# Nanobody substitutions at the C-terminal tail of a cysteine dioxygenase

The binder covers a mostly loop-built surface of a betaproteobacterial cysteine dioxygenase, taking in an acidic loop, a short acidic helix and the proline-rich C-terminal tail. All structures and binding effects described here come from computation, and none has been measured.

Target: MREPTPELVARRRELVEATMTRVRAIEKQHGPTREALEAIKNELLALARERDVFLTTEFKPAKRGTFKDFVAYRLNEEDGTGRAMYLSLALPGKSSPPHNHKNWAVLVGLVGAEENRLYEVDESGSFRQRDAIMVGQGVGVALMGDDIHSIHVQGVGDEPVWQLRFYERPLEDQVDREQFDPGTGKREMFPPNPNVKPS

Starting nanobody: EVQLVESGGGLVQAGGSLRLSCAASGSTGRVYRSRWYRQAPGKQRELVASISNKGKTVYVDSVKGRFTISRDNAENTLYLQMNSLKPEDTAVYYCWDWYWDSEQGFYWGQGTQVTVSS

Folding the sequences together gives this model.
């Protein structure tokens, strides 16, 4: 893990902002359709190939047992649109309930693997898993606002799994997202994780 | 570790003004960014205004020209001056601070009600 230099940090910020510009252009031209989100995912995958600017000692995982073993670091400057990119670290063994975001999201792998299970609601109001995607290096998932997924962080020990995450609304704003009981289908509020830091 | 307390909400006639304050106490670090949000019944909580530690401001379109966010760093207090209030500004207003060196990063206030009568 390398120590950051002012030059490395400046390069990371330049790459992030260039990617923000391209993502915003895709969304403005094509709207937030599934096809547009796939194009946005490809932009984030391209950014994730610049691993060296992200894998630095600046970014530390949560202490196991705190903040549900998760931390996100904000990467982009606030510009009034609400669009937010983060570098996240999660510990192996972390999982989430099935949940939505109520806004679109794109997740891409940088280091390690996270299984993303995708769900749908059937005619009876119960939901079922319909797919799974192993998000890792070179792989991502794009989610419409009502898409339902759960995450299952892979690996051993305390070796963090690293992702780039892009949201239509900042993580701190997602106070209205919902989780789903797998047995009953009952939806409840899914509390936001407060472990979101500047960078 | 950090506590944010809003004040200055209340009932006001359309066209009127209110000034909201948010005092921060506890183990505050250096502020990175502060924001005001609002939430009307049955709606998502939405950003209203944001101010960086360097004083750069951002506003949502519906409040531009009417609302002003400011911060007094010496008093650790965030402000929202709200002018030309409209009934659609009725909501619970929340302050939000984001610290550079705090344990969890950001913190929410408890909220203060603003009601704008027609």

Numbering runs sequentially along each chain rather than by an antibody scheme. Substitutions are always in the binder, and each candidate is compared with the baseline, the best design up to that point.

## p.Tyr32Trp + p.Trp98Glu

Should the binder carry p.Tyr32Trp + p.Trp98Glu, its predicted affinity falls sharply. In the baseline, Tyr32 of CDR1 rests on target Pro198, while Trp98 of CDR3 lies against target Arg74 and Val196 to Pro198 and hydrogen-bonds to the Val196 backbone. The candidate has no reliable binding geometry. Replacing a large ring with a carboxylate beside the tail may be costly, though the bulkier Trp32 could also be responsible.

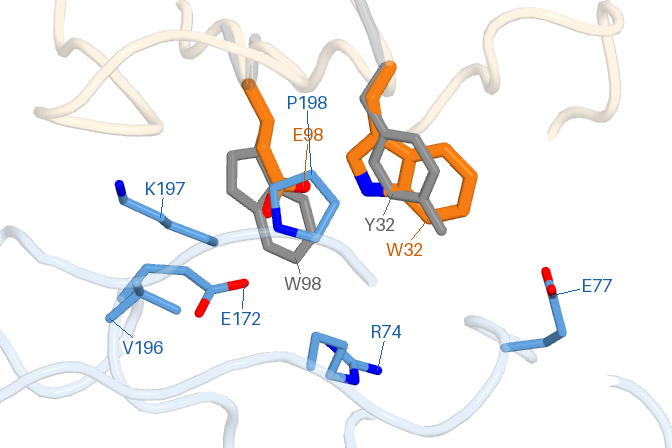
p.Tyr32Trp + p.Trp98Glu laid onto the baseline's pose near target Arg74 and Val196 to Pro198, with old side chains gray, new ones orange and target residues blue. Only one of the repeated predictions is pictured each time, with dashes for its possible hydrogen bonds; the text counts only contacts that most of the models share.

## p.Arg30Pro + p.Trp98Tyr

For binding, p.Arg30Pro + p.Trp98Tyr is predicted to be beneficial. Position 30 in CDR1 makes no lasting contact either way. Tyr98 gives up target Arg74 and Val196, stays against Lys197 and Pro198, and hydrogen-bonds to Lys197. Binder Arg33 gains a hydrogen bond to the target Ser199 backbone, and binder Gln44 reaches target Lys102 and Arg169, while binder Trp100 and Gln104 lose contacts. A smaller ring may let the interface resettle, or proline may stiffen CDR1. Both substitutions enter the baseline.

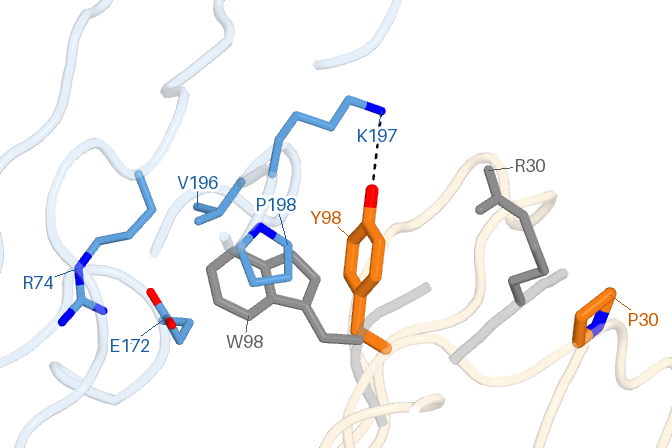
p.Arg30Pro + p.Trp98Tyr, with target Arg74, Glu172 and Val196 to Pro198.

## p.Arg35Lys + p.Gln104Trp

In the presence of p.Arg35Lys + p.Gln104Trp, modelled binding appears greatly diminished. Arg35 of CDR1 forms salt bridges with target Glu78 and Glu172, despite the like charge of target Arg74 nearby. Gln104 of CDR3 only grazes target Phe67 and Pro194. No dependable complex emerges for the candidate. Lysine keeps the charge but may not span both carboxylates as a guanidinium group can, and the added bulk at 104 is another possible cause.

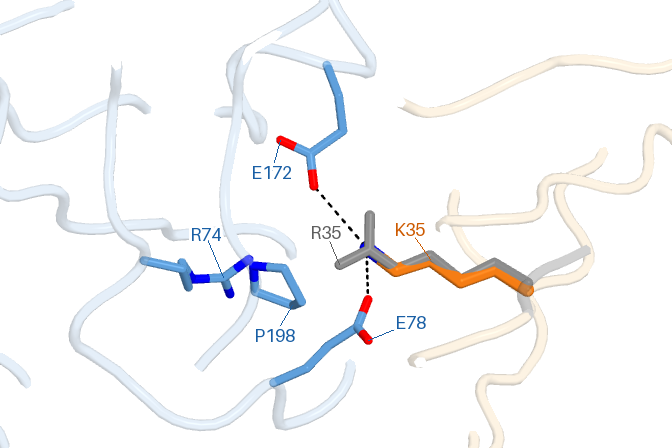
p.Arg35Lys, with target Arg74, Glu78 and Glu172.

## p.Gly29Phe + p.Tyr98Phe

It seems from the prediction that the p.Gly29Phe + p.Tyr98Phe candidate binds more strongly than the baseline. Position 29 in CDR1 stays off the target. Phe98 loses the hydrogen bond to target Lys197 but still lies against Lys197 and Pro198, suggesting that the ring matters more than the hydroxyl. Binder Arg33 gains contact with Pro198 as binder Trp96 loses it. These small shifts do not say which substitution helps, and both are carried forward.

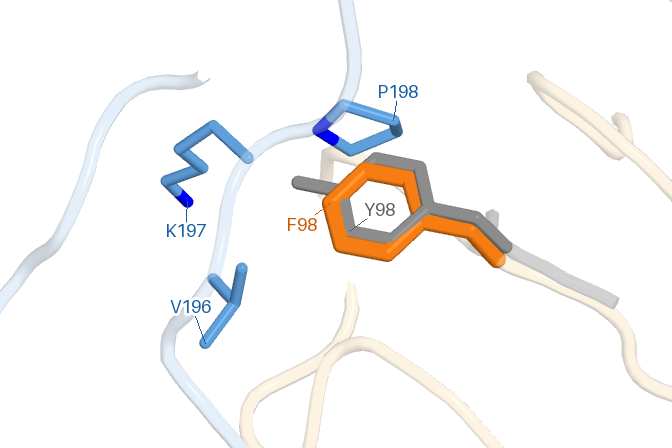
p.Tyr98Phe, with target Val196, Lys197 and Pro198.

## p.Trp96Tyr + p.Phe106Tyr

For the p.Trp96Tyr + p.Phe106Tyr candidate, we'd expect binding to be far weaker than the baseline's. Both CDR3 residues originally sit against target Glu172, and Phe106 also meets Asn193, Pro194 and Val196. The candidate cannot be placed with confidence. A smaller ring at 96 could leave a gap, or a hydroxyl at 106 could crowd the tail.

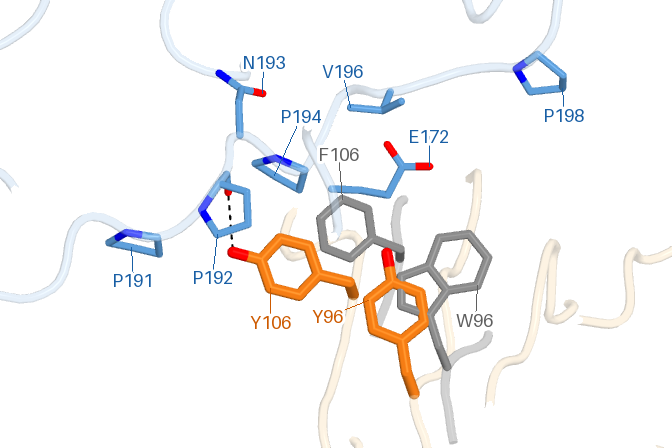
p.Trp96Tyr + p.Phe106Tyr, with target Glu172, Pro194 and Val196.

## p.Arg33Gly

Predicted binding after p.Arg33Gly: much reduced, tentatively. Arg33 of CDR1 links the target's acidic loop to its tail through a salt bridge with Glu78, contact with Pro198 and a hydrogen bond to the Ser199 backbone. With glycine, no convincing pose remains. This lone substitution points to Arg33 as an anchor, although glycine may also loosen the binder's backbone.

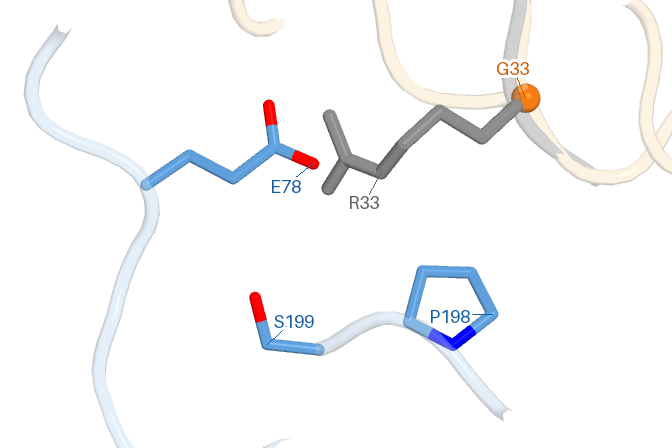
p.Arg33Gly laid onto the baseline's pose, with target Glu78, Pro198 and Ser199.

## p.Trp100Tyr + p.Phe106Val

Should the binder carry p.Trp100Tyr + p.Phe106Val, its computed affinity drops steeply. Trp100 of CDR3 leans on target Lys197, and Phe106 sits between target Glu172 and the tail. The candidate's placement is uncertain. Valine is hydrophobic but probably too short to replace that ring, though its effect is not separated from that of Tyr100.

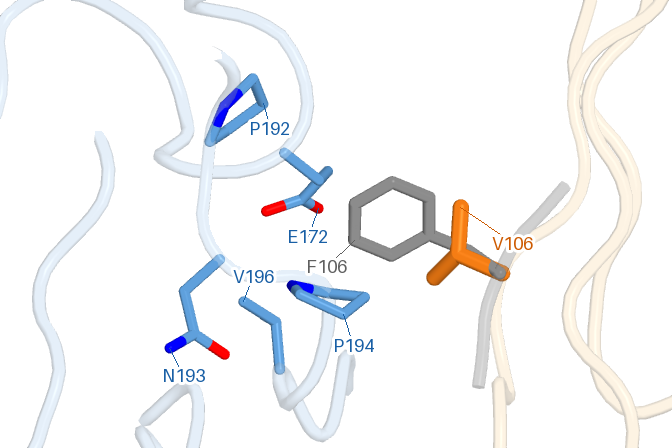
p.Phe106Val, with target Glu172, Asn193, Pro194 and Val196.

## p.Arg35Ile + p.Phe98Tyr

For binding, p.Arg35Ile + p.Phe98Tyr is predicted to be highly detrimental, and the modelled complex is unreliable. Isoleucine cannot form the salt bridges that Arg35 makes with target Glu78 and Glu172. Tyrosine at 98 has already been accommodated beside target Lys197 and Pro198, so suspicion falls mainly on position 35.

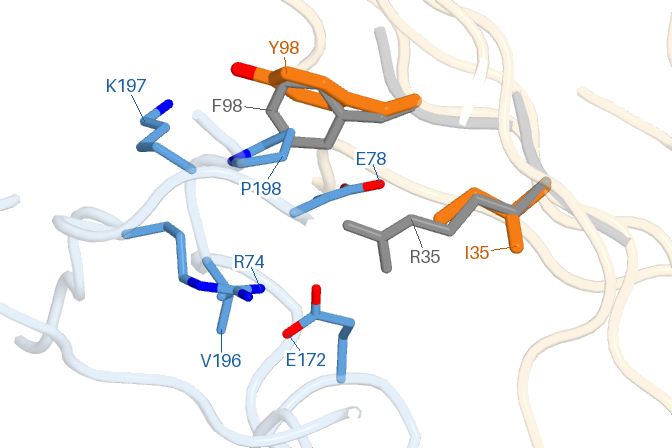
p.Arg35Ile + p.Phe98Tyr laid onto the baseline's pose, with target Glu78, Glu172, Lys197 and Pro198.

## p.Arg33Trp + p.Trp100Phe

In the presence of p.Arg33Trp + p.Trp100Phe, computed binding appears severely diminished, with no trustworthy pose. Tryptophan at 33 offers a ring to target Pro198 but no charge for Glu78, which fits the glycine result. The smaller ring at 100, the position next to target Lys197, may also contribute.

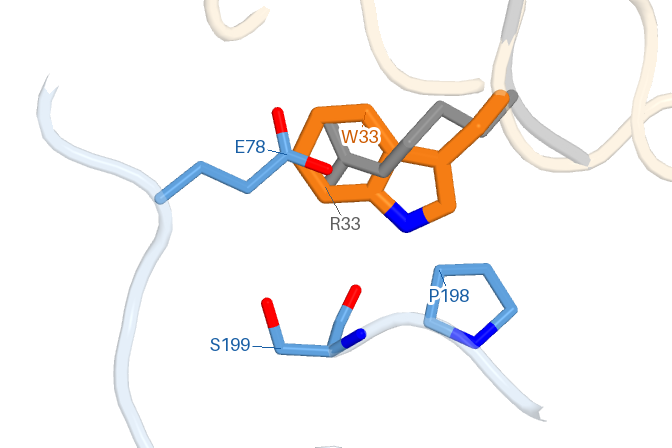
p.Arg33Trp laid onto the baseline's pose, with target Glu78, Pro198 and Ser199.

## p.Trp100Glu

The p.Trp100Glu candidate seems, as modelled, to bind more strongly than the baseline. Trp100 touches target Lys197, whereas Glu100 makes no persistent contact, so a new salt bridge is not the explanation. Binder Tyr32 gains contact with target Ser199, binder Trp96 regains Pro198, and binder Tyr37 hydrogen-bonds to target Asp173, which binder Trp108 no longer touches. A smaller, solvent-friendly side chain perhaps lets the tail seat better. Glu100 joins the baseline.

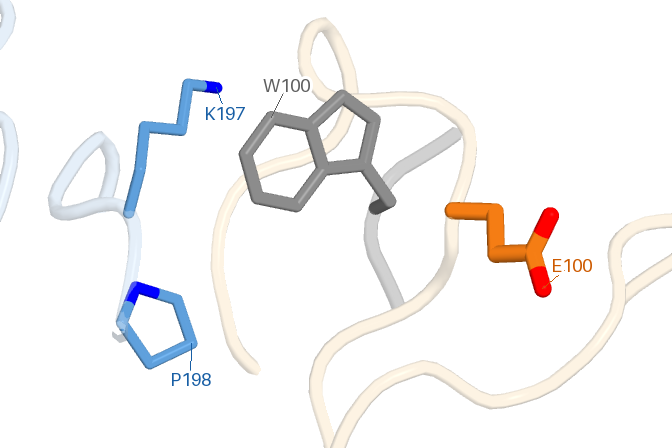
p.Trp100Glu, with target Lys197 and Pro198.

## p.Tyr32Ala

For the p.Tyr32Ala candidate, we'd expect binding to be much weaker than the baseline's. Tyr32 lies against target Pro198 and Ser199, and alanine holds neither. Backbone hydrogen bonds from binder Ser102 to target Lys197 and from binder Phe106 to target Pro194 also disappear. Aromatic rings stack well on proline, and this one may steady the whole tail.

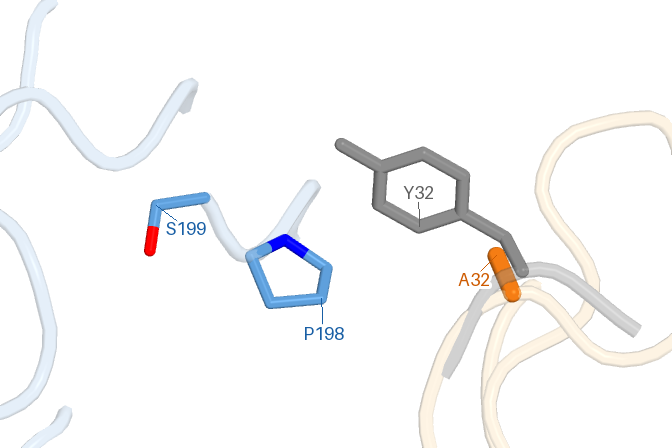
p.Tyr32Ala, with target Pro198 and Ser199.

## p.Tyr32Met + p.Ser102Lys

Predicted binding after p.Tyr32Met + p.Ser102Lys: greatly reduced, tentatively. Flexible Met32 fails to keep the ring's contacts with target Pro198 and Ser199. In CDR3, Lys102 loses the contact and backbone hydrogen bond that serine makes with target Lys197, possibly through charge repulsion. Either loss could account for the result.

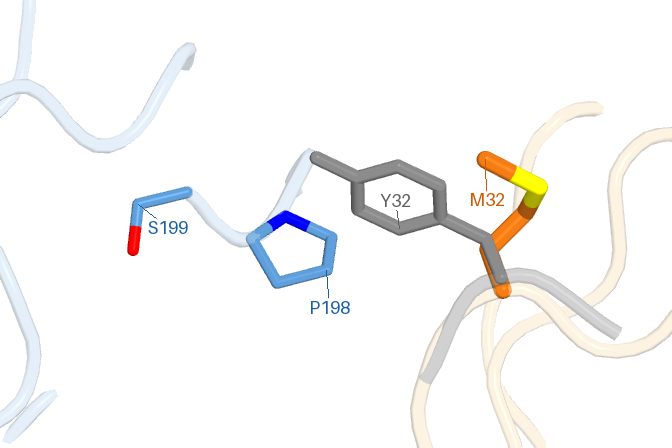
p.Tyr32Met, with target Pro198 and Ser199.

## p.Arg33Lys + p.Gly105Ser

Should the binder carry p.Arg33Lys + p.Gly105Ser, its expected affinity falls a long way. Lys33 keeps the salt bridge to target Glu78 and the links to Pro198 and Ser199, but fits less closely against Glu78. Ser105 in CDR3, like glycine, only brushes target Phe67 and Pro194. Binder Tyr32 loses target Ser199, and binder Ser102 and Phe106 lose their backbone hydrogen bonds to the tail. Charge alone may be insufficient at 33, or CDR3 may need glycine's conformational freedom.

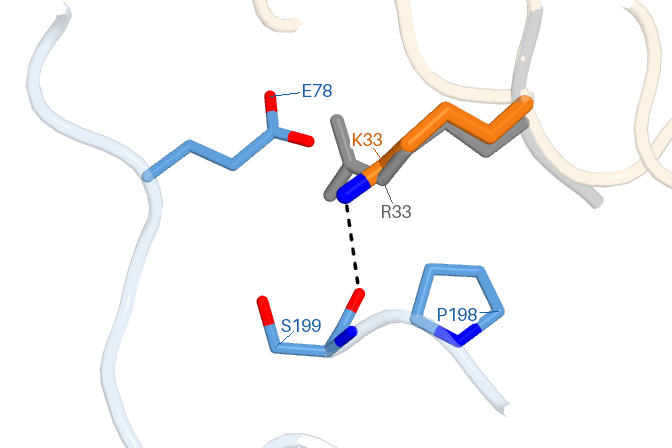
p.Arg33Lys, with target Glu78, Pro198 and Ser199.

## p.Ser102Tyr + p.Phe106His

For binding, p.Ser102Tyr + p.Phe106His is predicted to be detrimental. Tyr102 keeps the backbone hydrogen bond to target Lys197 but no longer nestles against it. His106 retains target Glu172 and Pro194, adding a hydrogen bond to the Pro194 backbone, but loses Asn193 and Val196. The extra polar bond apparently does not repay the looser fit at the two positions.

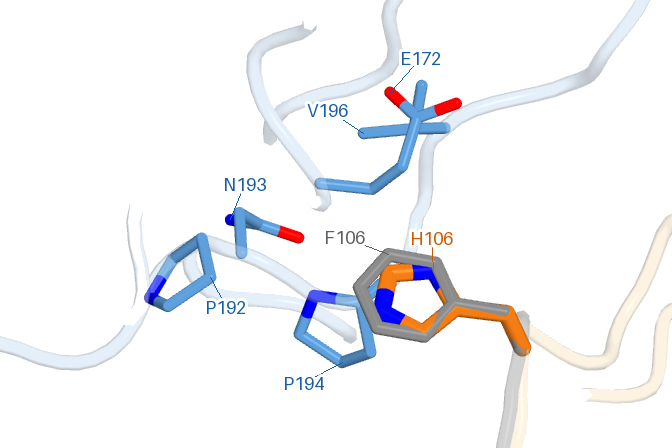
p.Phe106His, with target Glu172, Asn193, Pro194 and Val196.

## p.Phe106Thr

In the presence of p.Phe106Thr, modelled binding appears strongly diminished. Threonine only skims target Pro194 and Val196, losing Glu172, Asn193 and the backbone hydrogen bond to Pro194. Binder Trp96 also leaves Glu172, and binder Ser102 loses its hydrogen bond to target Lys197. The phenyl ring therefore seems to support its neighbours' contacts as well as its own.

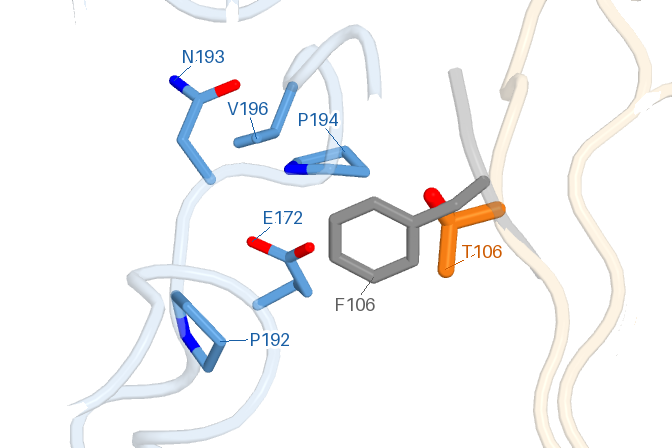
p.Phe106Thr, with target Glu172, Asn193, Pro194 and Val196.

## The resulting design and what the target favors

The best design carries p.Gly29Phe + p.Arg30Pro + p.Trp98Phe + p.Trp100Glu. It is predicted to bind far better than the starting nanobody, with a confidently modelled interface.

Final nanobody: EVQLVESGGGLVQAGGSLRLSCAASGSTFPVYRSRWYRQAPGKQRELVASISNKGKTVYVDSVKGRFTISRDNAENTLYLQMNSLKPEDTAVYYCWDFYEDSEQGFYWGQGTQVTVSS

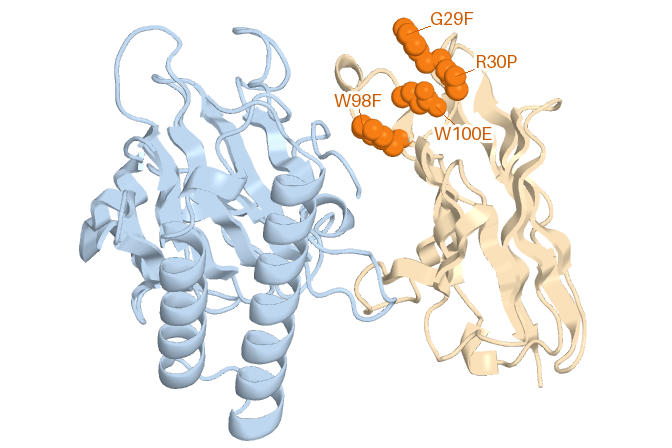
The final complex, with the target pale blue, the binder pale orange and side chains that differ from the start as orange spheres.

The predictions favor arginines facing the target's acidic residues, with binder Arg33 at Glu78 and binder Arg35 between Glu78 and Glu172. Along the tail they favor aromatic rings: binder Tyr32 at Pro198, Phe98 at Lys197 and Pro198, and Phe106 at Pro194 and Val196, with Trp96 alongside at Glu172. Single substitutions support the roles of Tyr32, Arg33 and Phe106, while the other preferences rest on pairs. The binder's framework residues Tyr37, Gln44, Arg45 and Trp108 cover the region around the target's helix but remain untested.

Within CDR3, the predictions prefer glutamate to tryptophan at 100 and, less certainly, favor keeping Ser102 and Gly105. They argue against removing the positive charge at 33 or 35, assuming that lysine can stand in for arginine, or trading the rings at 32 and 106 for small side chains.